Mutating a nanobody against a bacterial copper chaperone

The target was a bacterial copper chaperone, possibly a single domain of it.

Target sequence: MASLTVLSGLIEERHPISTRSRQVMKKQWLMAMIIGLVLAQGAWAAGKHYEMRVDGLACPFCAYGIEKKFKAIEGVEAIDVDLDKGLVSVDTGDEVTFTDEQMKQLFGDSGFTYRSMKVTPR

Starting nanobody: QVQLQESGGGSVQAGGSLTLSCAASGYTDSLDVMGWFRQAPGKENEGVAAIYTDSGKLTYADSVKGRFTISRDNAKDTVYLRMNSLKPEDTAIYYCASIDKNSPSGVIPDYWGQGTQVTVSS

A model of the two together, with the target as the first chain:
């Protein structure tokens, strides 16, 4: 019976608070779910993955020179040169943008033939 | 300030095997890439194989892939080229070469050995 006496003070507060609390809790849950979804989506697009097709990648030592050129570019996070496929793969931050003209010049200056580039989010 | 010395060249019948060695001495901690070039009579130098000294990444010319294996003994500053299934067209002077991490070009080897002759008779 002592427990009901303590709850009597909460029952008055409960009537107006319980209606407002349920609506506030529903809005808080909806806002938390929306914020959680937005933050999760933002985390998925942290950078870019470039794949470049290049002819003339037959020289074993030339892979090192290509890697060194890309590593000198601000925002480049990883590079892989696949001589068998003629494929250069570069991971970057979101702020980095490579163009076909830039890549044609970069590979052409090293004596290679740039063919194409593909960009995907990572 | 880096010296490269090749050994292990010689004559072998087609289908045979040879292993070349390259011992590096001097200030070798600055070498990023070690590997092999070859020059056949009347032909230009061609890169054969390379190894990255820190990661152990391997690269090969298409003409030797599957037949030649490059490896490195980190404790000895020595690089090996194991050549299997040798063909008459593998006949050349084989040069050890290396790229210093501070190389301005990153493409042209900074250090060269004197070369070792490999002769493959049919």
């Amino acid at each position: 019976m002592a427990s009901l006496t303590v709850l009597s003070g909460l029952i008055e507060e409960r009537h107006p608070i319980s209606t407002r609390s349920r609506q506030v809790m529903k809005k808080q849950w909806l806002m938390a779910m929306i914020i959680g979804l937005v933050l999760a989506q933002g985390a998925w697009a942290a950078g870019k993955h470039y794949e470049m097709r290049v002819d003339g990648l037959a020289c074993p030592f030339c892979a090192y020179g290509i890697e060194k050129k890309f590593k000198a570019i601000e925002g480049v996070e990883a590079i892989d040169v696949d001589l068998d496929k003629g494929l250069v793969s570069v991971d970057t931050g979101d702020e980095v943008t490579f163009t076909d003209e830039q890549m044609k010049q970069l590979f052409g200056d090293s004596g290679f033939t740039y063919r194409s580039m593909k960009v995907t989010p990572r | 300030q880096v010296q490269l010395q090749e050994s292990g060249g010689g004559s072998v019948q087609a289908g045979g095997s040879l292993t070349l060695s390259c011992a590096a001495s001097g200030y070798t901690d600055s070498l990023d890439v070690m590997g092999w070039f070859r020059q056949a009579p009347g032909k230009e130098n061609e890169g054969v194989a390379a190894i990255y000294t820190d990661s152990g990444k391997l690269t090969y010319a298409d003409s030797v892939k599957g037949r030649f294996t490059i490896s490195r003994d980190n404790a000895k500053d020595t690089v090996y080229l194991r050549m299997n299934s040798l063909k008459p067209e593998d006949t050349a002077i084989y040069y050890c070469a290396s790229i210093d991490k501070n190389s301005p070009s990153g493409v042209i080897p900074d250090y060269w050995g004197q070369g070792t002759q490999v002769t493959v008779s049919s």

All structures here, and every gain, loss or lack of change in binding, were predicted by computation rather than measured.

The first variant combined Y52W and T59L in the nanobody's CDR2 (numbering runs sequentially along each chain). Tyr52 had rested against the target's Tyr64 and Glu67, hydrogen bonding to Glu67 and the Tyr64 backbone. Thr59 had touched target Pro60 and Leu83 and hydrogen bonded to the Pro60 backbone. Predicted binding was stronger, and both mutations were carried forward. Trp52 kept the old neighbours and the Glu67 bond while adding target Ala63, Leu59 still met Pro60 and Leu83, and the nanobody's Phe37 gained contact with target Cys59. Better nonpolar packing probably outweighed the lost backbone hydrogen bonds, though this variant could not apportion the credit.

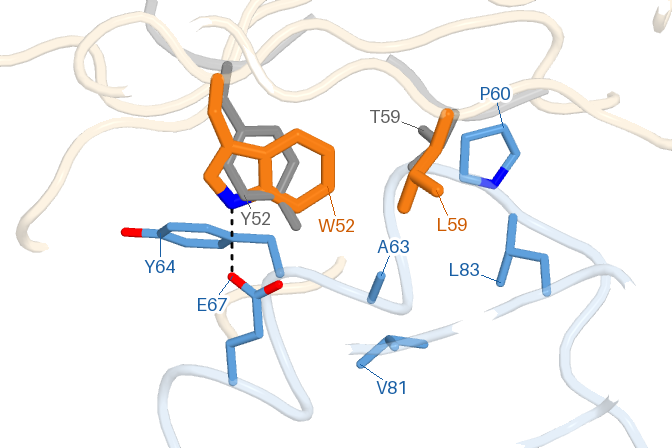
Y52W and T59L, with old side chains in gray, new ones in orange, and target Pro60, Ala63, Tyr64, Glu67, Val81 and Leu83 in blue. Dashes in these pictures mark polar contacts in a single prediction; the text goes by what most predictions agree on, which may be fewer bonds.

S105N changed a CDR3 serine that only grazed the target's Gly65. Predicted binding stayed about the same, so the mutation was not kept. Asn105 brushed target Gly65 and Asp109, apparently too lightly to matter.

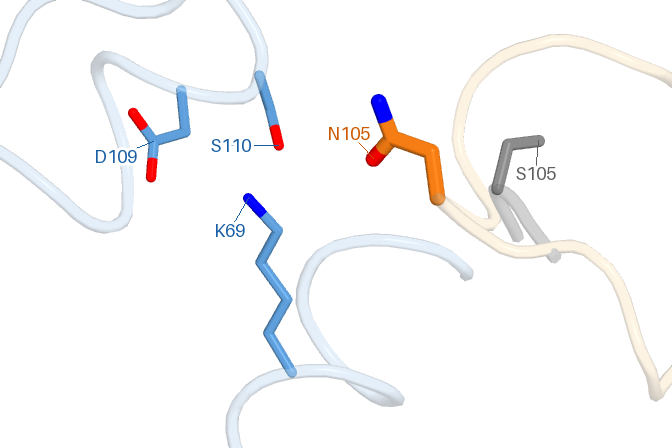
S105N with target Lys69, Asp109 and Ser110.

S105D replaced that same serine near target Gly65 with aspartate. This gave stronger predicted binding and became the best design so far. Asp105 still only grazed Gly65, so direct contacts did not explain the gain. Since the similarly sized asparagine had made no difference, the negative charge may have helped, perhaps through longer-range attraction to the target's Lys68 and Lys69.

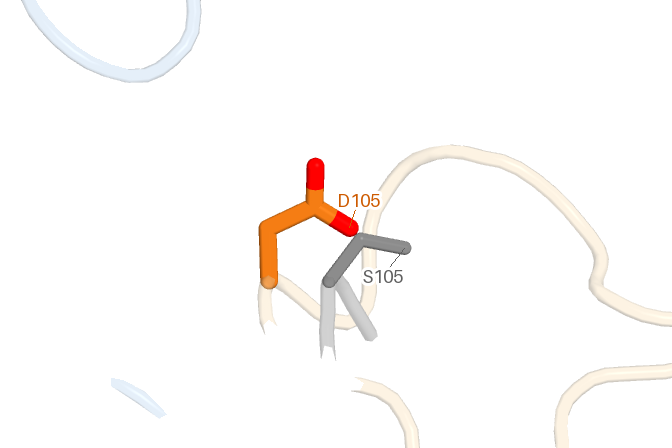
S105D, with no target residue close enough to be drawn.

V33I and G35M came together in CDR1. Val33 had sat against the target's Phe61 and Tyr64, while Gly35 had made only faint contact with Phe61. Predicted binding was far weaker, and the pair was discarded. No reliable bound arrangement emerged, leaving no new contacts to read. Both mutations added bulk near Phe61, so crowding was a plausible cause.

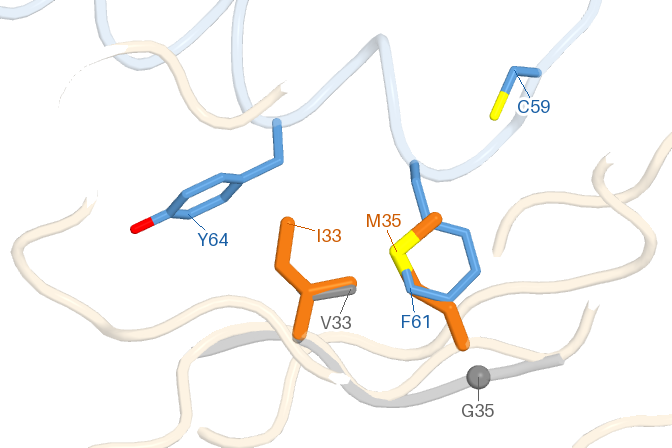
V33I and G35M laid onto the earlier design's pose, with target Cys59, Phe61 and Tyr64.

G35F alone put an aromatic ring where the glycine had skimmed target Phe61. The variant was predicted to bind much more weakly and was dropped. Phe35 did reach Phe61 and Tyr64, and the nanobody's Lys57 gained a salt bridge to target Asp80. However, the nanobody's Val33, Phe37 and Ala50 lost their contacts with target Phe61, Cys59 and Pro60, respectively. The glycine probably left room for Phe61, and filling that room disturbed the surrounding fit.

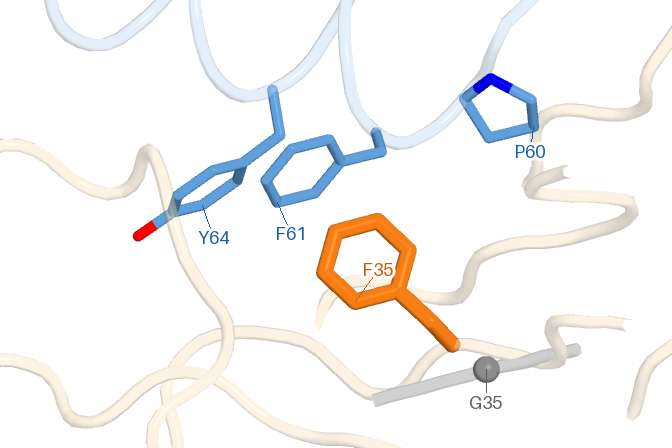
G35F with target Pro60, Phe61 and Tyr64.

V33S swapped the CDR1 valine lying against target Phe61 and Tyr64 for a smaller, polar residue. Much weaker predicted binding followed, and valine stayed. The complex could not be modelled with confidence, but serine likely offered too little nonpolar surface to those aromatic rings.

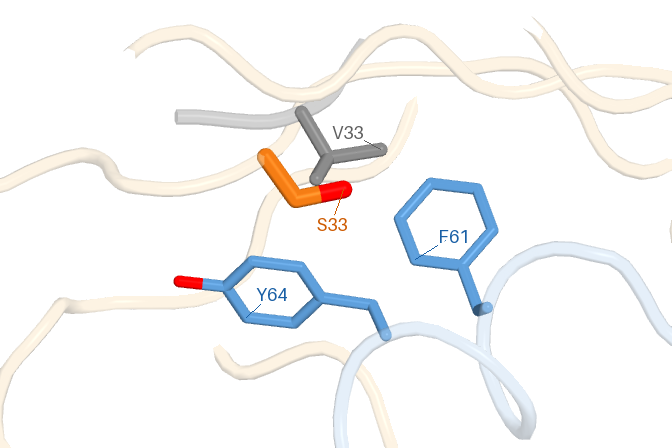
V33S with target Phe61 and Tyr64.

W52Y restored the original CDR2 tyrosine where tryptophan had contacted the target's Ala63, Tyr64 and Glu67. Predicted binding weakened, so Trp52 was retained. Tyrosine recovered its hydrogen bond to the Tyr64 backbone and kept the one to Glu67, but lost Ala63. With Leu59 still in the nanobody, this isolated a benefit of tryptophan, whose broader ring seemed to be worth more than the extra hydrogen bond.

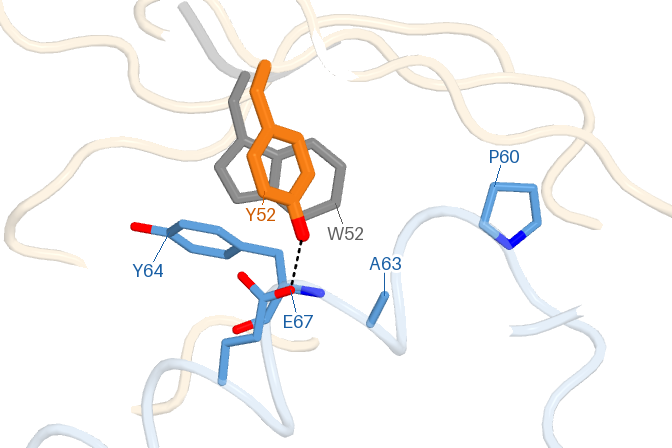
W52Y with target Pro60, Ala63, Tyr64 and Glu67.

I99R and S103N were paired in CDR3. Ile99 had leaned on target Phe61 and Tyr64, and the backbone of Ser103 had hydrogen bonded to target Lys68. The pair made predicted binding far weaker and was not kept. There was no dependable model of the complex to inspect. Placing a charged arginine in a nonpolar contact was the likelier problem, since a backbone bond can often survive a side-chain change, but neither mutation was tried alone.

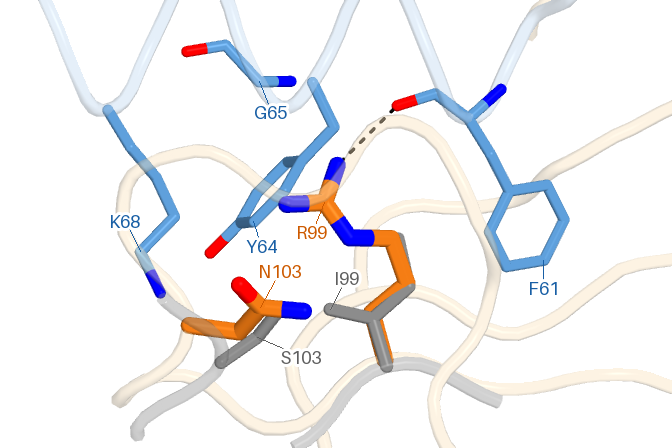
I99R and S103N with target Phe61, Tyr64, Gly65 and Lys68.

D100V replaced a CDR3 aspartate that had only a glancing contact with target Tyr64. Binding was predicted to be weaker, and the aspartate remained. Val100 touched Tyr64 just as lightly, but the neighbouring nanobody residue Lys101 lost its backbone hydrogen bond to target Lys68. The branched, nonpolar valine may have shifted the loop.

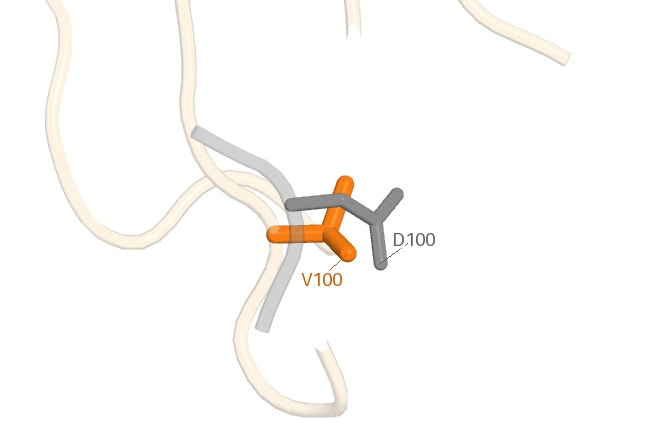
D100V, with no target residue near enough to show.

K57A in CDR2 was combined with N102D in CDR3. Lys57 had formed a salt bridge with target Glu67, whereas Asn102 had scarcely reached target Lys68. Predicted binding came out much weaker, and both mutations were left behind. Ala57 had no consistent target contact, and Asp102 remained marginal to Lys68. The lost salt bridge was the obvious suspect, although a cost from N102D could not be excluded.

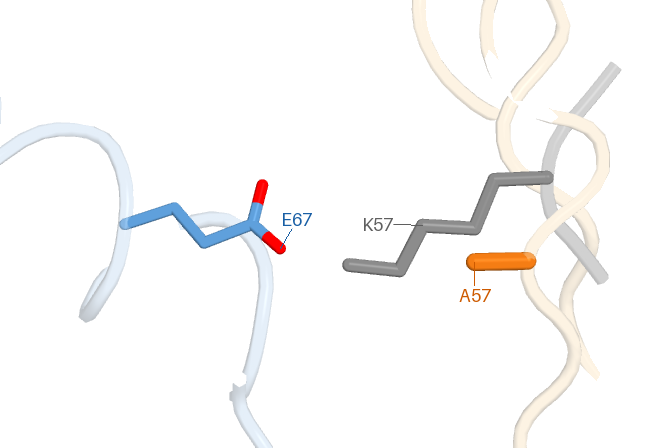
K57A with target Glu67.

A50L enlarged a CDR2 alanine that was nestled against the target's Pro60 and Phe61. It weakened predicted binding sharply and was rejected. Leu50 kept those contacts and added Tyr64, and the nanobody's Lys57 gained a salt bridge to target Asp80. Meanwhile, the nanobody's Val33, Phe37 and Trp52 came away from target Phe61, Cys59 and Ala63, respectively. As with G35F, the larger side chain seemed to make its own contacts at its neighbours' expense.

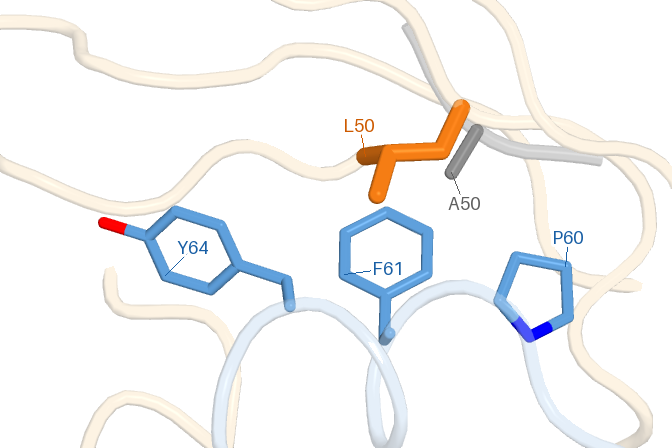
A50L with target Pro60, Phe61 and Tyr64.

G35D in CDR1 was tried with V107F in CDR3. Gly35 had lightly touched target Phe61, and Val107 had skimmed target Cys62, Gly65 and Ser110. The result was weaker predicted binding, so the best design so far stood. Phe107 settled against Cys62, Gly65, Ile66, Lys69, Ser110 and Phe112 of the target. Asp35 pressed on Phe61, while the nanobody's Val33 and Ala50 lost that ring and its Phe37 lost target Cys59. A charge intruding beside Phe61 probably cost more than the new packing could repay.

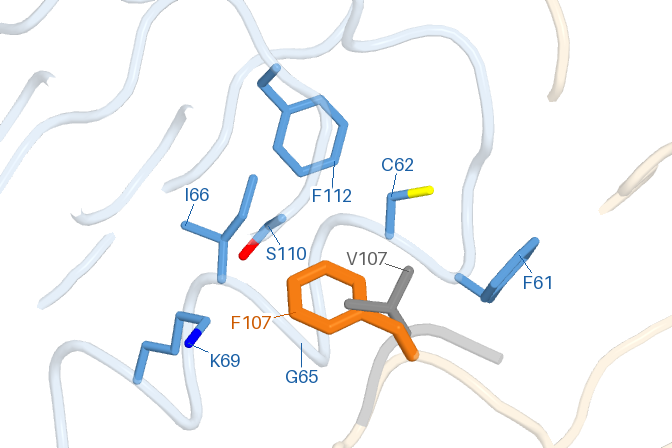
V107F with target Phe61, Cys62, Gly65, Ile66, Lys69, Ser110 and Phe112.

V107F was then made alone, again replacing the valine that just reached target Cys62, Gly65 and Ser110. Predicted binding strengthened, and this became the best design so far. Phe107 made the same broad contact, extending to target Ile66, Lys69 and Phe112, without the losses around Phe61. Its ring apparently covered a surface that valine was too short to use. The comparison also pointed to G35D as the harmful half of the preceding pair.

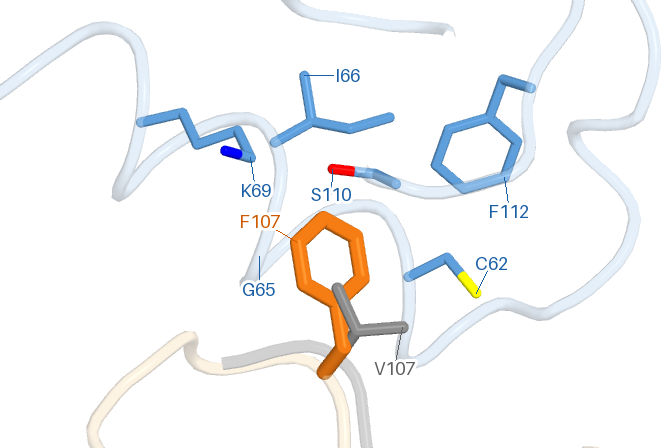
V107F with target Cys62, Gly65, Ile66, Lys69, Ser110 and Phe112.

I108T altered a CDR3 isoleucine that had no lasting contact with the target. Predicted binding was essentially unchanged, and the mutation was not adopted. Threonine did not engage the target either, which probably explained the tolerance.

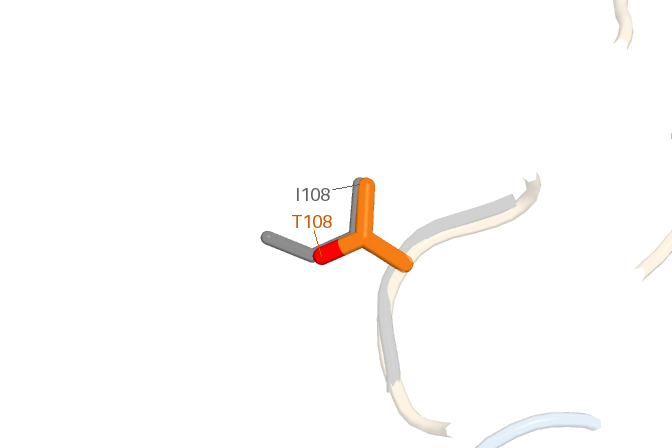
I108T, with no target residue within drawing range.

P104E put glutamate in place of a CDR3 proline that brushed target Lys68. There was little change in predicted binding, so proline stayed. Glu104 also only brushed the lysine and formed no salt bridge, suggesting that a nearby opposite charge was not enough at this position.

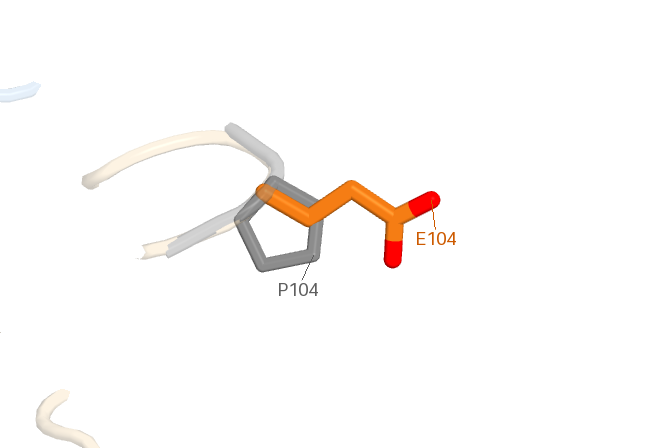
P104E, with no target residue close enough to appear.

D100S was combined with P104E, changing CDR3 residues that lay at the fringes of target Tyr64 and Lys68, respectively. Predicted binding held about level, and neither was carried forward. Ser100 and Glu104 made the same faint contacts as the residues they replaced.

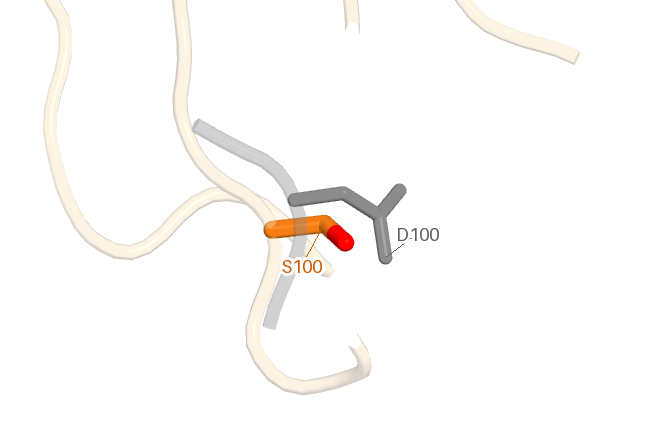
D100S from the paired variant, with no target residue near enough to draw.

D100S on its own replaced the aspartate that grazed target Tyr64. Once more predicted binding was about the same, and the mutation was set aside. Ser100 touched Tyr64 no more closely. Because serine was tolerated where valine was not, the position seemed to prefer a small polar residue without requiring a negative charge.

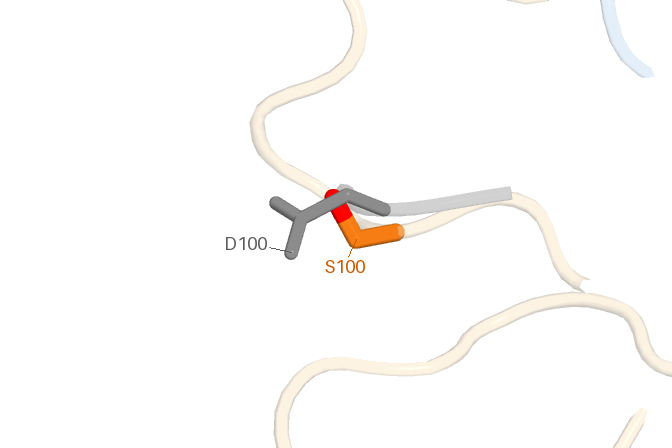
D100S alone, with no target residue near enough to draw.

The best design overall carried Y52W, T59L, S105D and V107F. Its predicted binding was far stronger than that of the starting nanobody, and its interface was modelled with confidence.

Final nanobody: QVQLQESGGGSVQAGGSLTLSCAASGYTDSLDVMGWFRQAPGKENEGVAAIWTDSGKLLYADSVKGRFTISRDNAKDTVYLRMNSLKPEDTAIYYCASIDKNSPDGFIPDYWGQGTQVTVSS

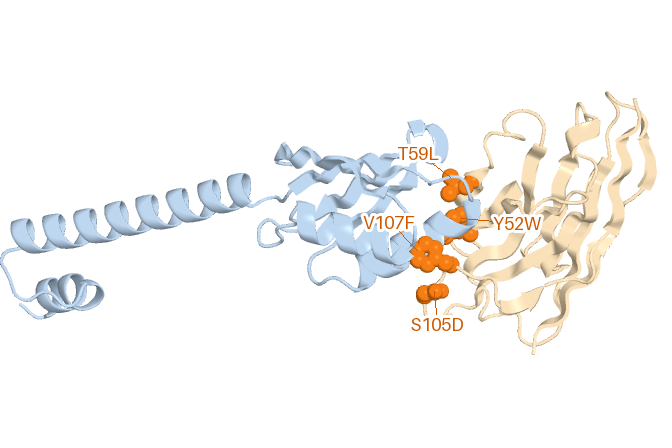
The whole final complex, with the target in pale blue, the nanobody in pale orange, and side chains that differ from the start as orange spheres.

The predictions favored a snug, nonpolar seat for the target's Pro60, Phe61 and Tyr64, built from the nanobody's Val33, Phe37, Ala50, Ala97 and Ile99, with Gly35 leaving space and Asp32 hydrogen bonding to target Tyr64. Large aromatic side chains were favored on the flanks: Trp52 against target Ala63, Tyr64 and Glu67, and Phe107 on the patch around target Ile66 and Phe112. The nanobody's Leu59 covered target Pro60 and Leu83, though its own contribution was never isolated.

Around that core, the favored design kept salt bridges from its Lys57 and Lys65 to target Glu67 and Asp84, and backbone hydrogen bonds from its Lys101 and Ser103 to target Lys68 and from its Gly106 to target Gly65. In CDR3, the predictions preferred aspartate at 105 and a small polar residue at 100, and were indifferent to the changes tried at 104 and 108. They argued against added bulk at nanobody positions 35 and 50, aspartate at 35 and serine at 33. Less certainly, because the evidence came from paired mutations, they also argued against putting a charge at 99 or removing Lys57.